The target is a divalent cation tolerance protein from Alcaligenaceae.

Target sequence: MTFVFISKVIFMKTDTGNCIVIYSTVPDLLLGKRIAHILVEEKLAACVNLSAPGLSIYLWENVVEGTEEITLTIKTTRESQQACIQKIAQLHPYELPEIIVVPILDGHAPYLYWVQQQTKI

Starting nanobody binder, numbered sequentially along its chain: QVQLQESGGGLVQAGGSLRLSCAASERPISDYAVGWFRQAPGREREFLAQITRSRNVPYYAESVKDRTTISRDNAKNTVYLEMNNLNADDTGIYFCAAHNGLFGITERHYKYWGQGTQVTVSS

Predicted starting complex, target first:
């Protein structure tokens, strides 16, 4: 039975060091859904979570301003990182879109394995 | 300050196409993100499209994305809006507008506005 290879290697050898979260914010839900669909369809991300609308607060022209935005939480891998960033930037309407990468230090091993499998071509 | 002038409006047959121009003066259009808006009589001004300043990324309102193209020609100091398959609901005053901010695509972010050009779609 080949299960021994999968169970031993995957559970004991799952490397969490290559999984990442990419965060981005978008001005509206329809754009967020479009970006999420494209990233998943092109296997650039395993999953994209879209938040409820929130406020982004920042200094603009010496005035503190707030604007409603939706956060994208994108689960992917370091191997897909640059292609994912480039795709988001190609679709994003801001001159300086927020696109930041956070490493996943550890997690539920079967879930992280699933992320890896969903982003393989 | 940048000054914007729309042109290319007028009477268009239903099913036809339009090509609007947004010519900039006093400053290079390359310094700005540029958007197009329209306003039908008795309705609020609606966003149609934006093109970013330095990355040249187009963005379209969902309602028009399948038939609309925004483009930039910095050598001519002009931004264009092309729209196909026009219908009566496309009748209105079309405005180009510009901003040099880093974030935002909503009307409140646009600082500089053209005077508008009338587009009328006949049946």
């Amino acid at each position: 039975m080949t299960f021994v290879f999968i169970s031993k290697v995957i559970f004991m050898k799952t490397d969490t060091g290559n999984c990442i979260v990419i965060y981005s914010t978008v001005p509206d839900l329809l754009l967020g859904k479009r970006i999420a669909h494209i990233l998943v369809e092109e296997k650039l991300a395993a999953c994209v979570n879209l938040s409820a609308p929130g406020l982004s607060i920042y200094l603009w022209e010496n005035v503190v301003e707030g604007t409603e935005e939706i956060t994208l939480t994108i689960k992917t891998t370091r191997e897909s990182q640059q292609a994912c960033i480039q795709k988001i930037a190609q679709l994003h309407p801001y001159e300086l879109p927020e696109i930041i990468v956070v490493p996943i230090l550890d997690g539920h091993a079967p879930y992280l394995y699933w992320v890896q499998q969903q982003t393989k071509i | 300050q940048v000054q914007l002038q729309e042109s290319g409006g007028g009477l268009v047959q239903a099913g036809g196409s339009l090509r609007l121009s947004c010519a900039a003066s006093e400053r290079p259009i390359s310094d700005y993100a540029v958007g197009w808006f329209r306003q039908a009589p008795g309705r609020e001004r609606e966003f149609l499209a934006q093109i970013t300043r330095s990355r040249n990324v187009p963005y379209y309102a969902e309602s028009v994305k399948d038939r609309t193209t925004i483009s930039r020609d910095n050598a001519k100091n002009t931004v264009y809006l092309e729209m196909n398959n026009l219908n009566a609901d496309d009748t209105g005053i079309y405005f180009c507008a510009a901003h040099n901010g880093l974030f935002g695509i909503t009307e409140r972010h646009y600082k500089y506005w053209g005077q508008g050009t009338q587009v009328t779609v006949s049946s």

All structures and outcomes described here are computed predictions, not laboratory measurements.

What does T52H + V57M do in the binder's CDR2? Predicted binding is weaker, so the starting sequence remains the working design. Thr52 grazes the target's Pro93–Glu95 loop, and Val57 rests against target Gln90. The variant has no reliable modelled position on the target. Both new side chains are larger, so crowding is possible, but neither can be singled out.

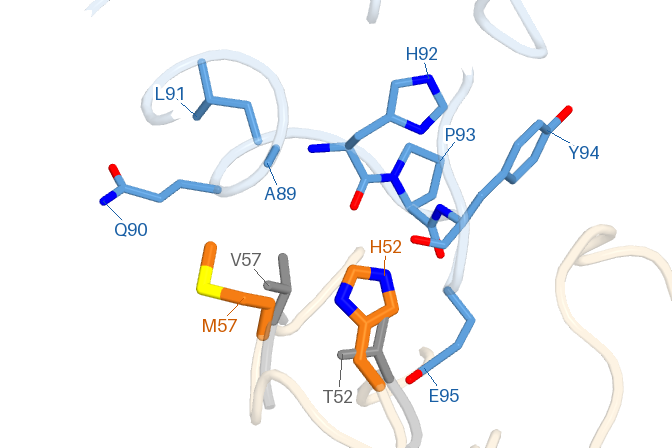
T52H + V57M near target Ala89–Glu95, with old side chains gray, new ones orange and target residues blue. Dashes in these pictures mark polar contacts in a single prediction; the description keeps to bonds found in a majority of the models.

How does I105P, in CDR3, compare? Predicted binding is about the same, and Ile105 stays. Isoleucine sits against target Pro93, whereas proline only brushes Tyr94. Binder Val57 gains contact with target Leu91, which may offset the loss.

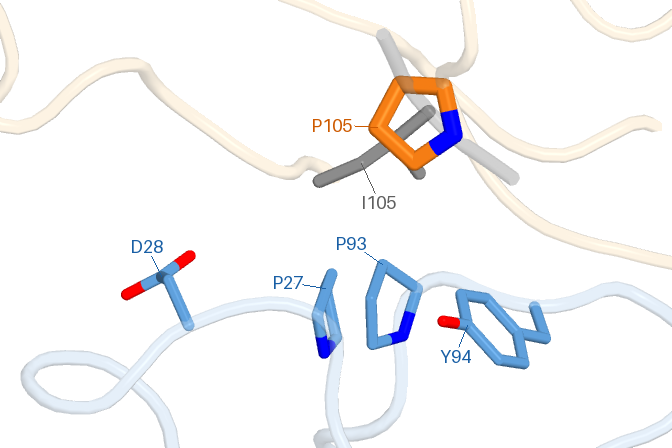
I105P beside target Pro93 and Tyr94.

What follows from R53K + R108H, spanning CDR2 and CDR3? The pair is predicted to diminish binding and is dropped. The binder's arginines form salt bridges, Arg53 with target Glu95 and Arg108 with target Glu65. Lysine keeps its charge, while histidine is shorter and mostly neutral, but the variant's placement is too uncertain to show which matters.

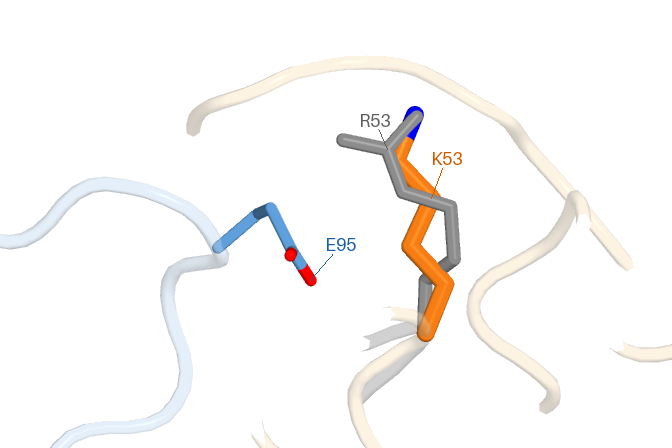
R53K beside target Glu95.

Does V57N alone make a difference? Predicted binding hardly moves, and Val57 is retained. Asparagine trades valine's contact with target Gln90 for hydrogen bonds to the backbone of Gln90 and His92. These may only repay the cost of taking an amide out of water.

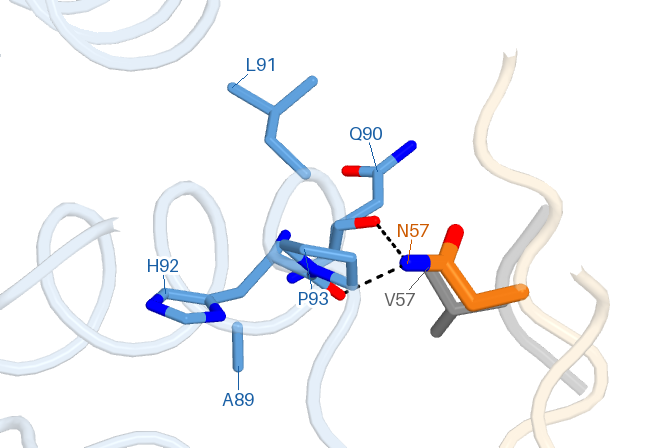
V57N near target Gln90 and His92.

What about R53W? Predicted binding is essentially unchanged, so Arg53 stays. Tryptophan loses the salt bridge to target Glu95 but still lies against it and keeps the backbone hydrogen bond, while binder Thr52 also settles against Glu95. A positive charge appears dispensable here.

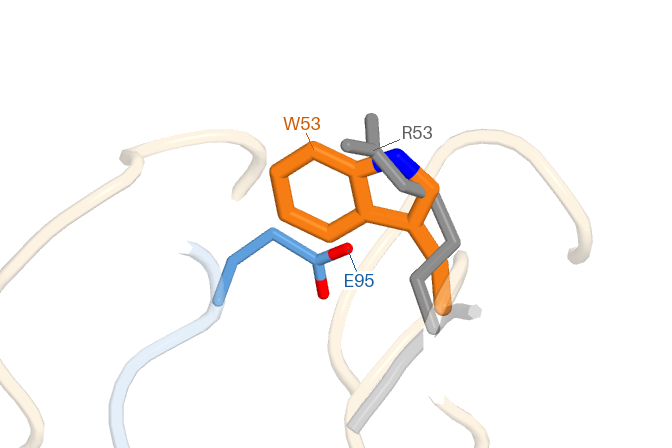
R53W beside target Glu95.

How does R55Y + G104R, in CDR2 and CDR3, fare? Predicted binding is much stronger, and this variant becomes the working design. Arg55 hydrogen-bonds to the backbone of target Ala89, His92 and Tyr94; tyrosine instead lies against Ala89 and Gln90 in the target's helix. Gly104 scarcely reaches the target, whereas arginine lies along Tyr58 and Tyr94 and forms a salt bridge with Glu69.

Elsewhere, binder Ala33 and Thr52 gain contact with target Glu95, while binder Ser54 and Leu102 each lose a backbone hydrogen bond. Both replacements plausibly help, but their shares are unknown.

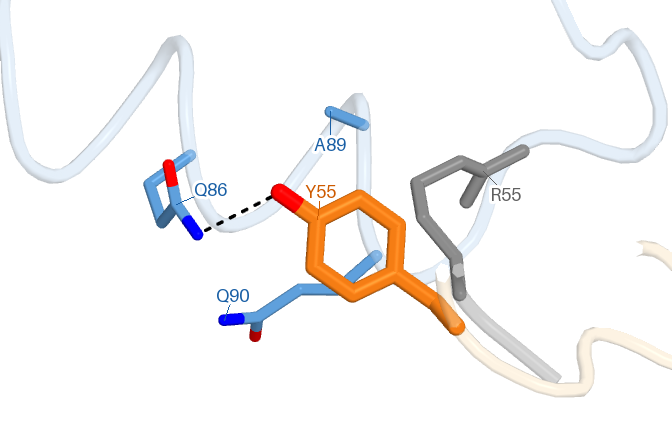
R55Y near target Gln86, Ala89 and Gln90, with the old binder laid onto the new pose.

What happens with Y59F + I105T? The pair is computed to be highly unfavorable and is discarded. In CDR2, Tyr59 touches target Pro27, Leu31 and Pro93 and hydrogen-bonds to Asp28, while Ile105 covers target Pro93 and Tyr94. No dependable complex emerges. Losing the tyrosine hydroxyl, shrinking the nonpolar side chain at 105, or both could be responsible.

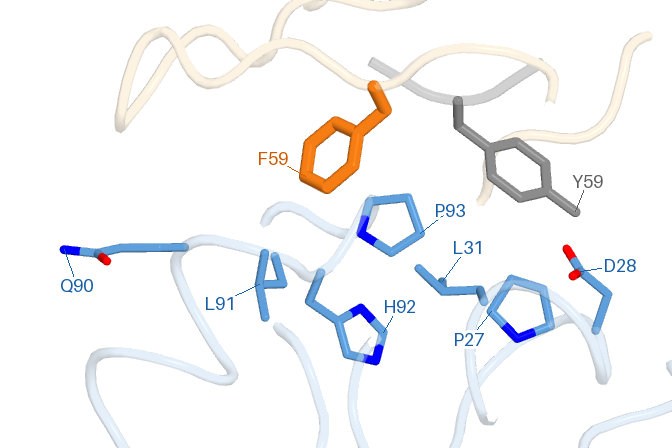
Y59F near target Pro27, Asp28, Leu31 and Pro93.

What is the effect of Y55F + F103S? Predicted binding is weaker, and the working design stands. Phe55 keeps tyrosine's contacts with target Ala89 and Gln90. In CDR3, Phe103 meets target Tyr58 and Leu96, whereas serine merely skims Trp60 and Tyr94. The lost ring is the likelier cause, though the variant does not isolate it.

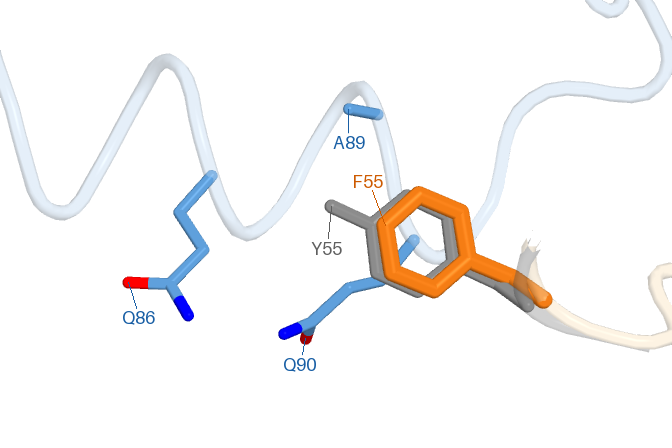
Y55F near target Gln86, Ala89 and Gln90.

How does Y55V perform? It is predicted to diminish binding sharply, so Tyr55 stays. The variant cannot be placed with confidence. Short, branched valine probably cannot cover target Ala89 and Gln90 as a flat ring does.

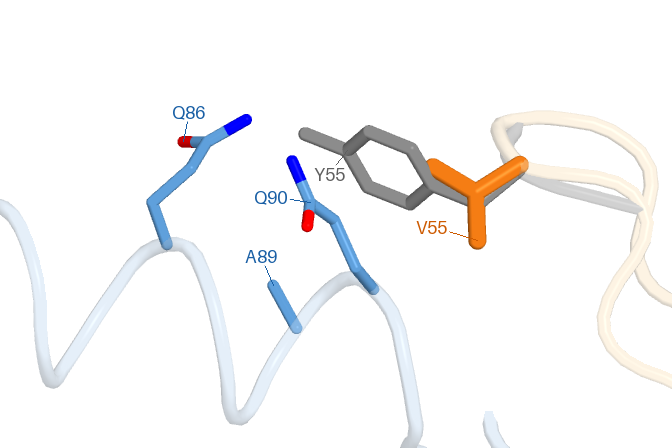
Y55V near target Gln86, Ala89 and Gln90, with the variant laid onto the earlier design's pose.

And I105R? Predicted binding is much weaker, with no trustworthy pose, and Ile105 is kept. A long, charged side chain probably suits the largely nonpolar surface of target Pro93 and Tyr94 poorly. Compact, nonpolar proline is tolerated in the starting design, which fits this reading.

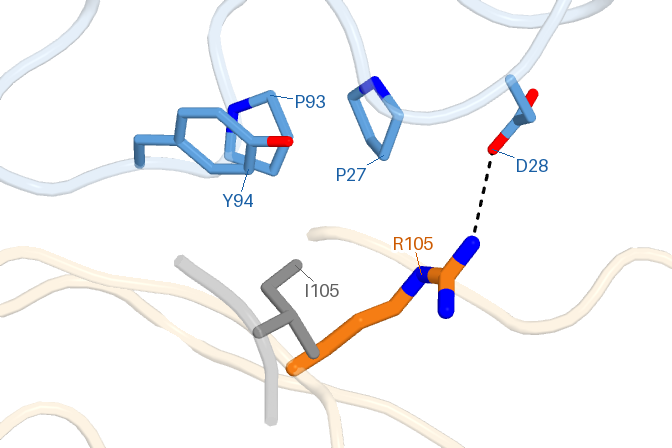
I105R beside target Pro93 and Tyr94.

Where does Y55K + H109N lead? It is computed to be very unfavorable and is set aside. Lys55 gives up the ring's contacts for the same backbone hydrogen bonds that Arg55 makes, and binder Ala33, Thr52 and Val57 lose contacts. In CDR3, His109 touches target Tyr58 and Trp60 and hydrogen-bonds to Glu65; asparagine keeps only Trp60. Either replacement could account for the decline.

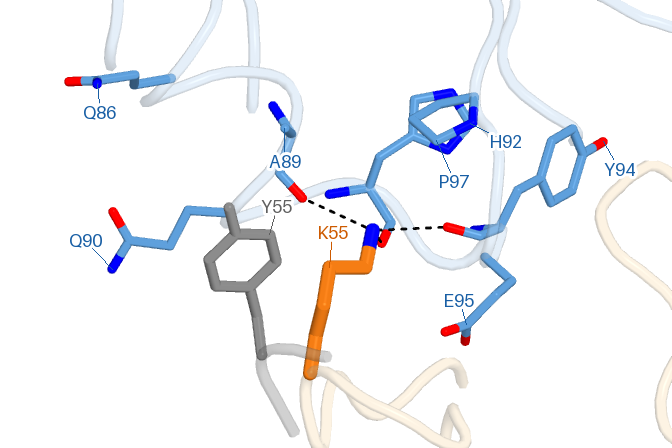
Y55K near target Ala89, Gln90, His92 and Tyr94.

What comes of Y59L + L102F? Predicted binding is far weaker, and neither is adopted. Leucine cannot supply Tyr59's hydrogen bond to target Asp28. Phenylalanine adds bulk in CDR3 where Leu102 only grazes target Glu95 and Leu96. With the pose uncertain, the two effects cannot be separated.

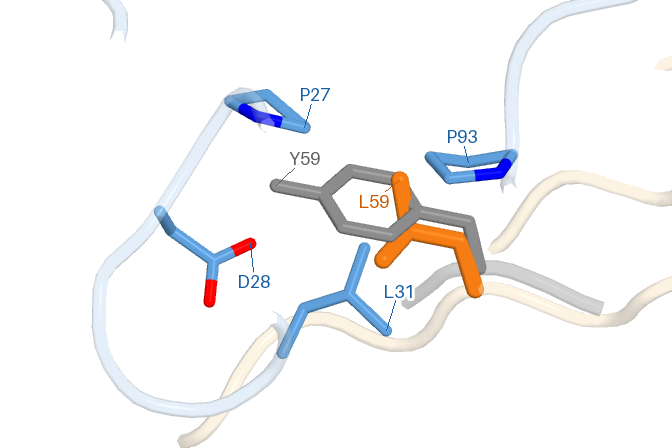
Y59L near target Pro27, Asp28, Leu31 and Pro93.

How about Y59S + R104L? This pair is predicted to diminish binding greatly and is not kept. Serine lacks the ring and reach that Tyr59 brings to target Pro27, Asp28 and Pro93, and leucine cannot replace Arg104's salt bridge to target Glu69. Either loss may explain why no convincing complex is modelled.

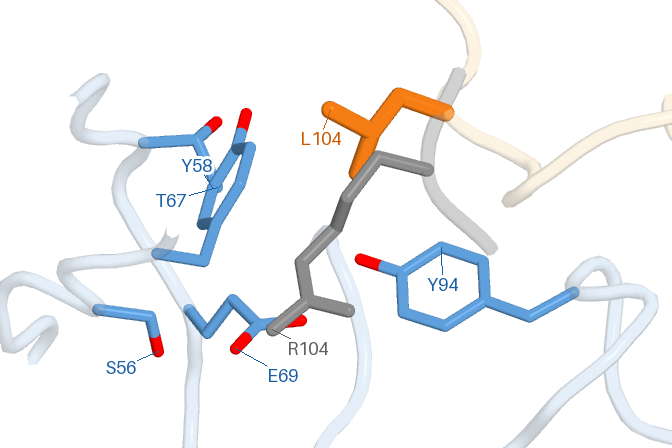
R104L near target Tyr58, Glu69 and Tyr94.

What does T52N + F103H bring? It is predicted to boost binding and becomes the working design. Asn52 keeps threonine's contact with target Glu95 and trades the one with Pro93 for a hydrogen bond to the His92 backbone. His103 loses phenylalanine's contacts with target Tyr58 and Leu96, only brushing Tyr94 and Glu95. Binder Ser54 regains its backbone bond to Glu95, and Arg104 reaches target Thr67. The added hydrogen bonds may explain the gain, but neither replacement is tested alone.

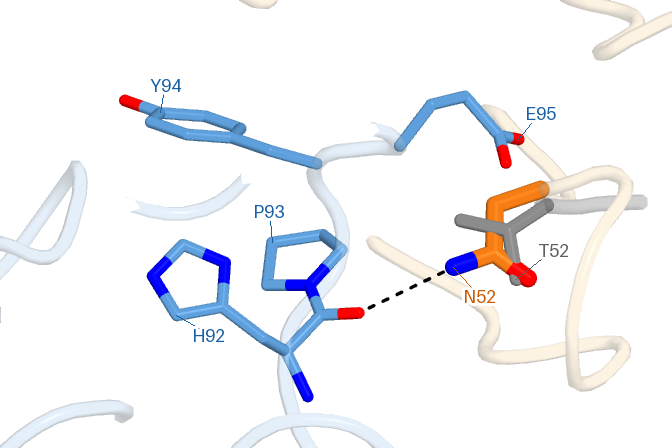
T52N beside target His92–Glu95.

How does R104P compare? Predicted binding is weaker, so Arg104 remains. Proline still touches target Tyr58 and Tyr94 but loses Thr67 and the Glu69 salt bridge. Arginine's reach and charge therefore seem to matter, though proline may also constrain the loop.

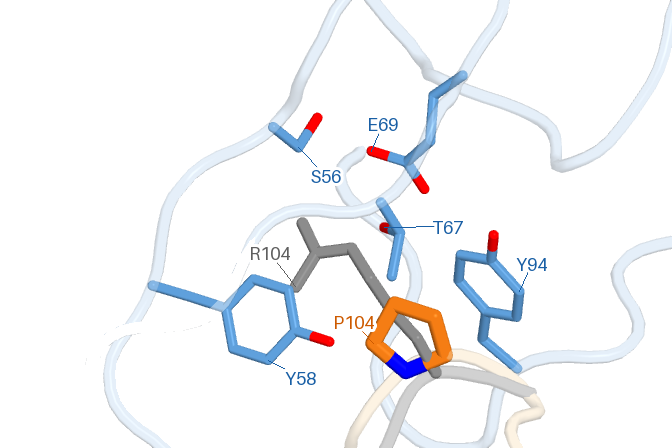
R104P near target Tyr58, Thr67, Glu69 and Tyr94.

What results from L102G? The replacement is computed to be favorable and joins the working design. Leu102 rests on target Leu96, whereas glycine hardly meets the target. However, binder His103 now lies against target Tyr58 and Leu96, and binder Arg108 gains a backbone hydrogen bond to target Trp60. Glycine's small size and flexibility may let the rest of CDR3 seat better.

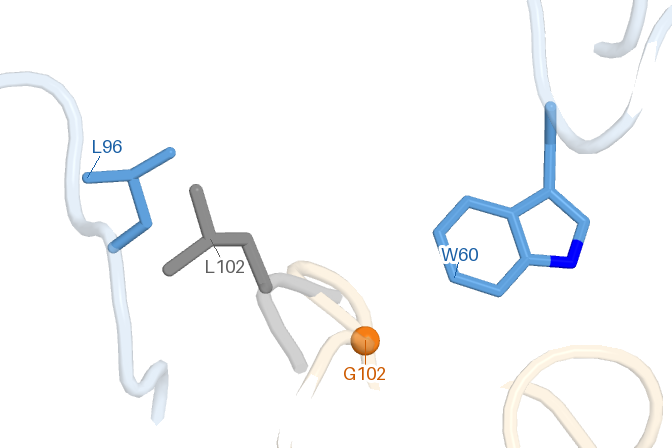
L102G near target Trp60 and Leu96.

What does H99N + R108L do in CDR3? Predicted binding is weaker, and the working design is unchanged. His99 grazes target Glu95, while asparagine makes no lasting contact. Leu108 keeps the backbone bond to target Trp60 and touches Glu65 but cannot form a salt bridge. A new hydrogen bond from binder Thr106 to Glu65 does not appear to compensate. The lost charge pair is a plausible but unisolated cause.

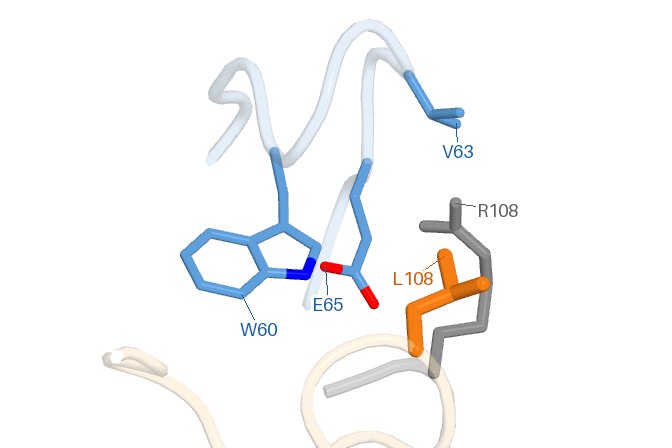
R108L near target Trp60, Val63 and Glu65.

The best design overall carries T52N + R55Y + L102G + F103H + G104R. Its predicted binding is much stronger than the starting design's, and its interface is modelled with confidence.

Final sequence: QVQLQESGGGLVQAGGSLRLSCAASERPISDYAVGWFRQAPGREREFLAQINRSYNVPYYAESVKDRTTISRDNAKNTVYLEMNNLNADDTGIYFCAAHNGGHRITERHYKYWGQGTQVTVSS

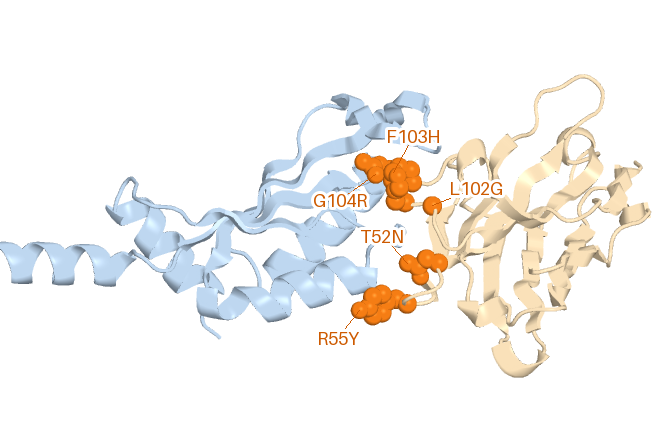
The final complex, with the target pale blue, the binder pale orange and side chains that differ from the start as orange spheres.

Against this target, the predictions favor a CDR2 that hydrogen-bonds to the His92–Glu95 loop through binder Gln50, Asn52, Arg53 and Ser54, though position 53 need not be charged. They favor an aromatic ring at 55 against target Ala89 and Gln90, and retaining Tyr59 beside target Asp28, although position 59 is only ever varied alongside another replacement.

In CDR3, the predictions favor glycine at 102, a ring at 103 against target Tyr58 and Leu96, arginine at 104 reaching Glu69, and a nonpolar residue at 105 over Pro93 and Tyr94. Paired replacements also support keeping binder Arg108 and His109 beside target Trp60 and Glu65. The clearest things to avoid, each computed to be unfavorable on its own, are valine at 55, proline in place of Arg104 and arginine at 105.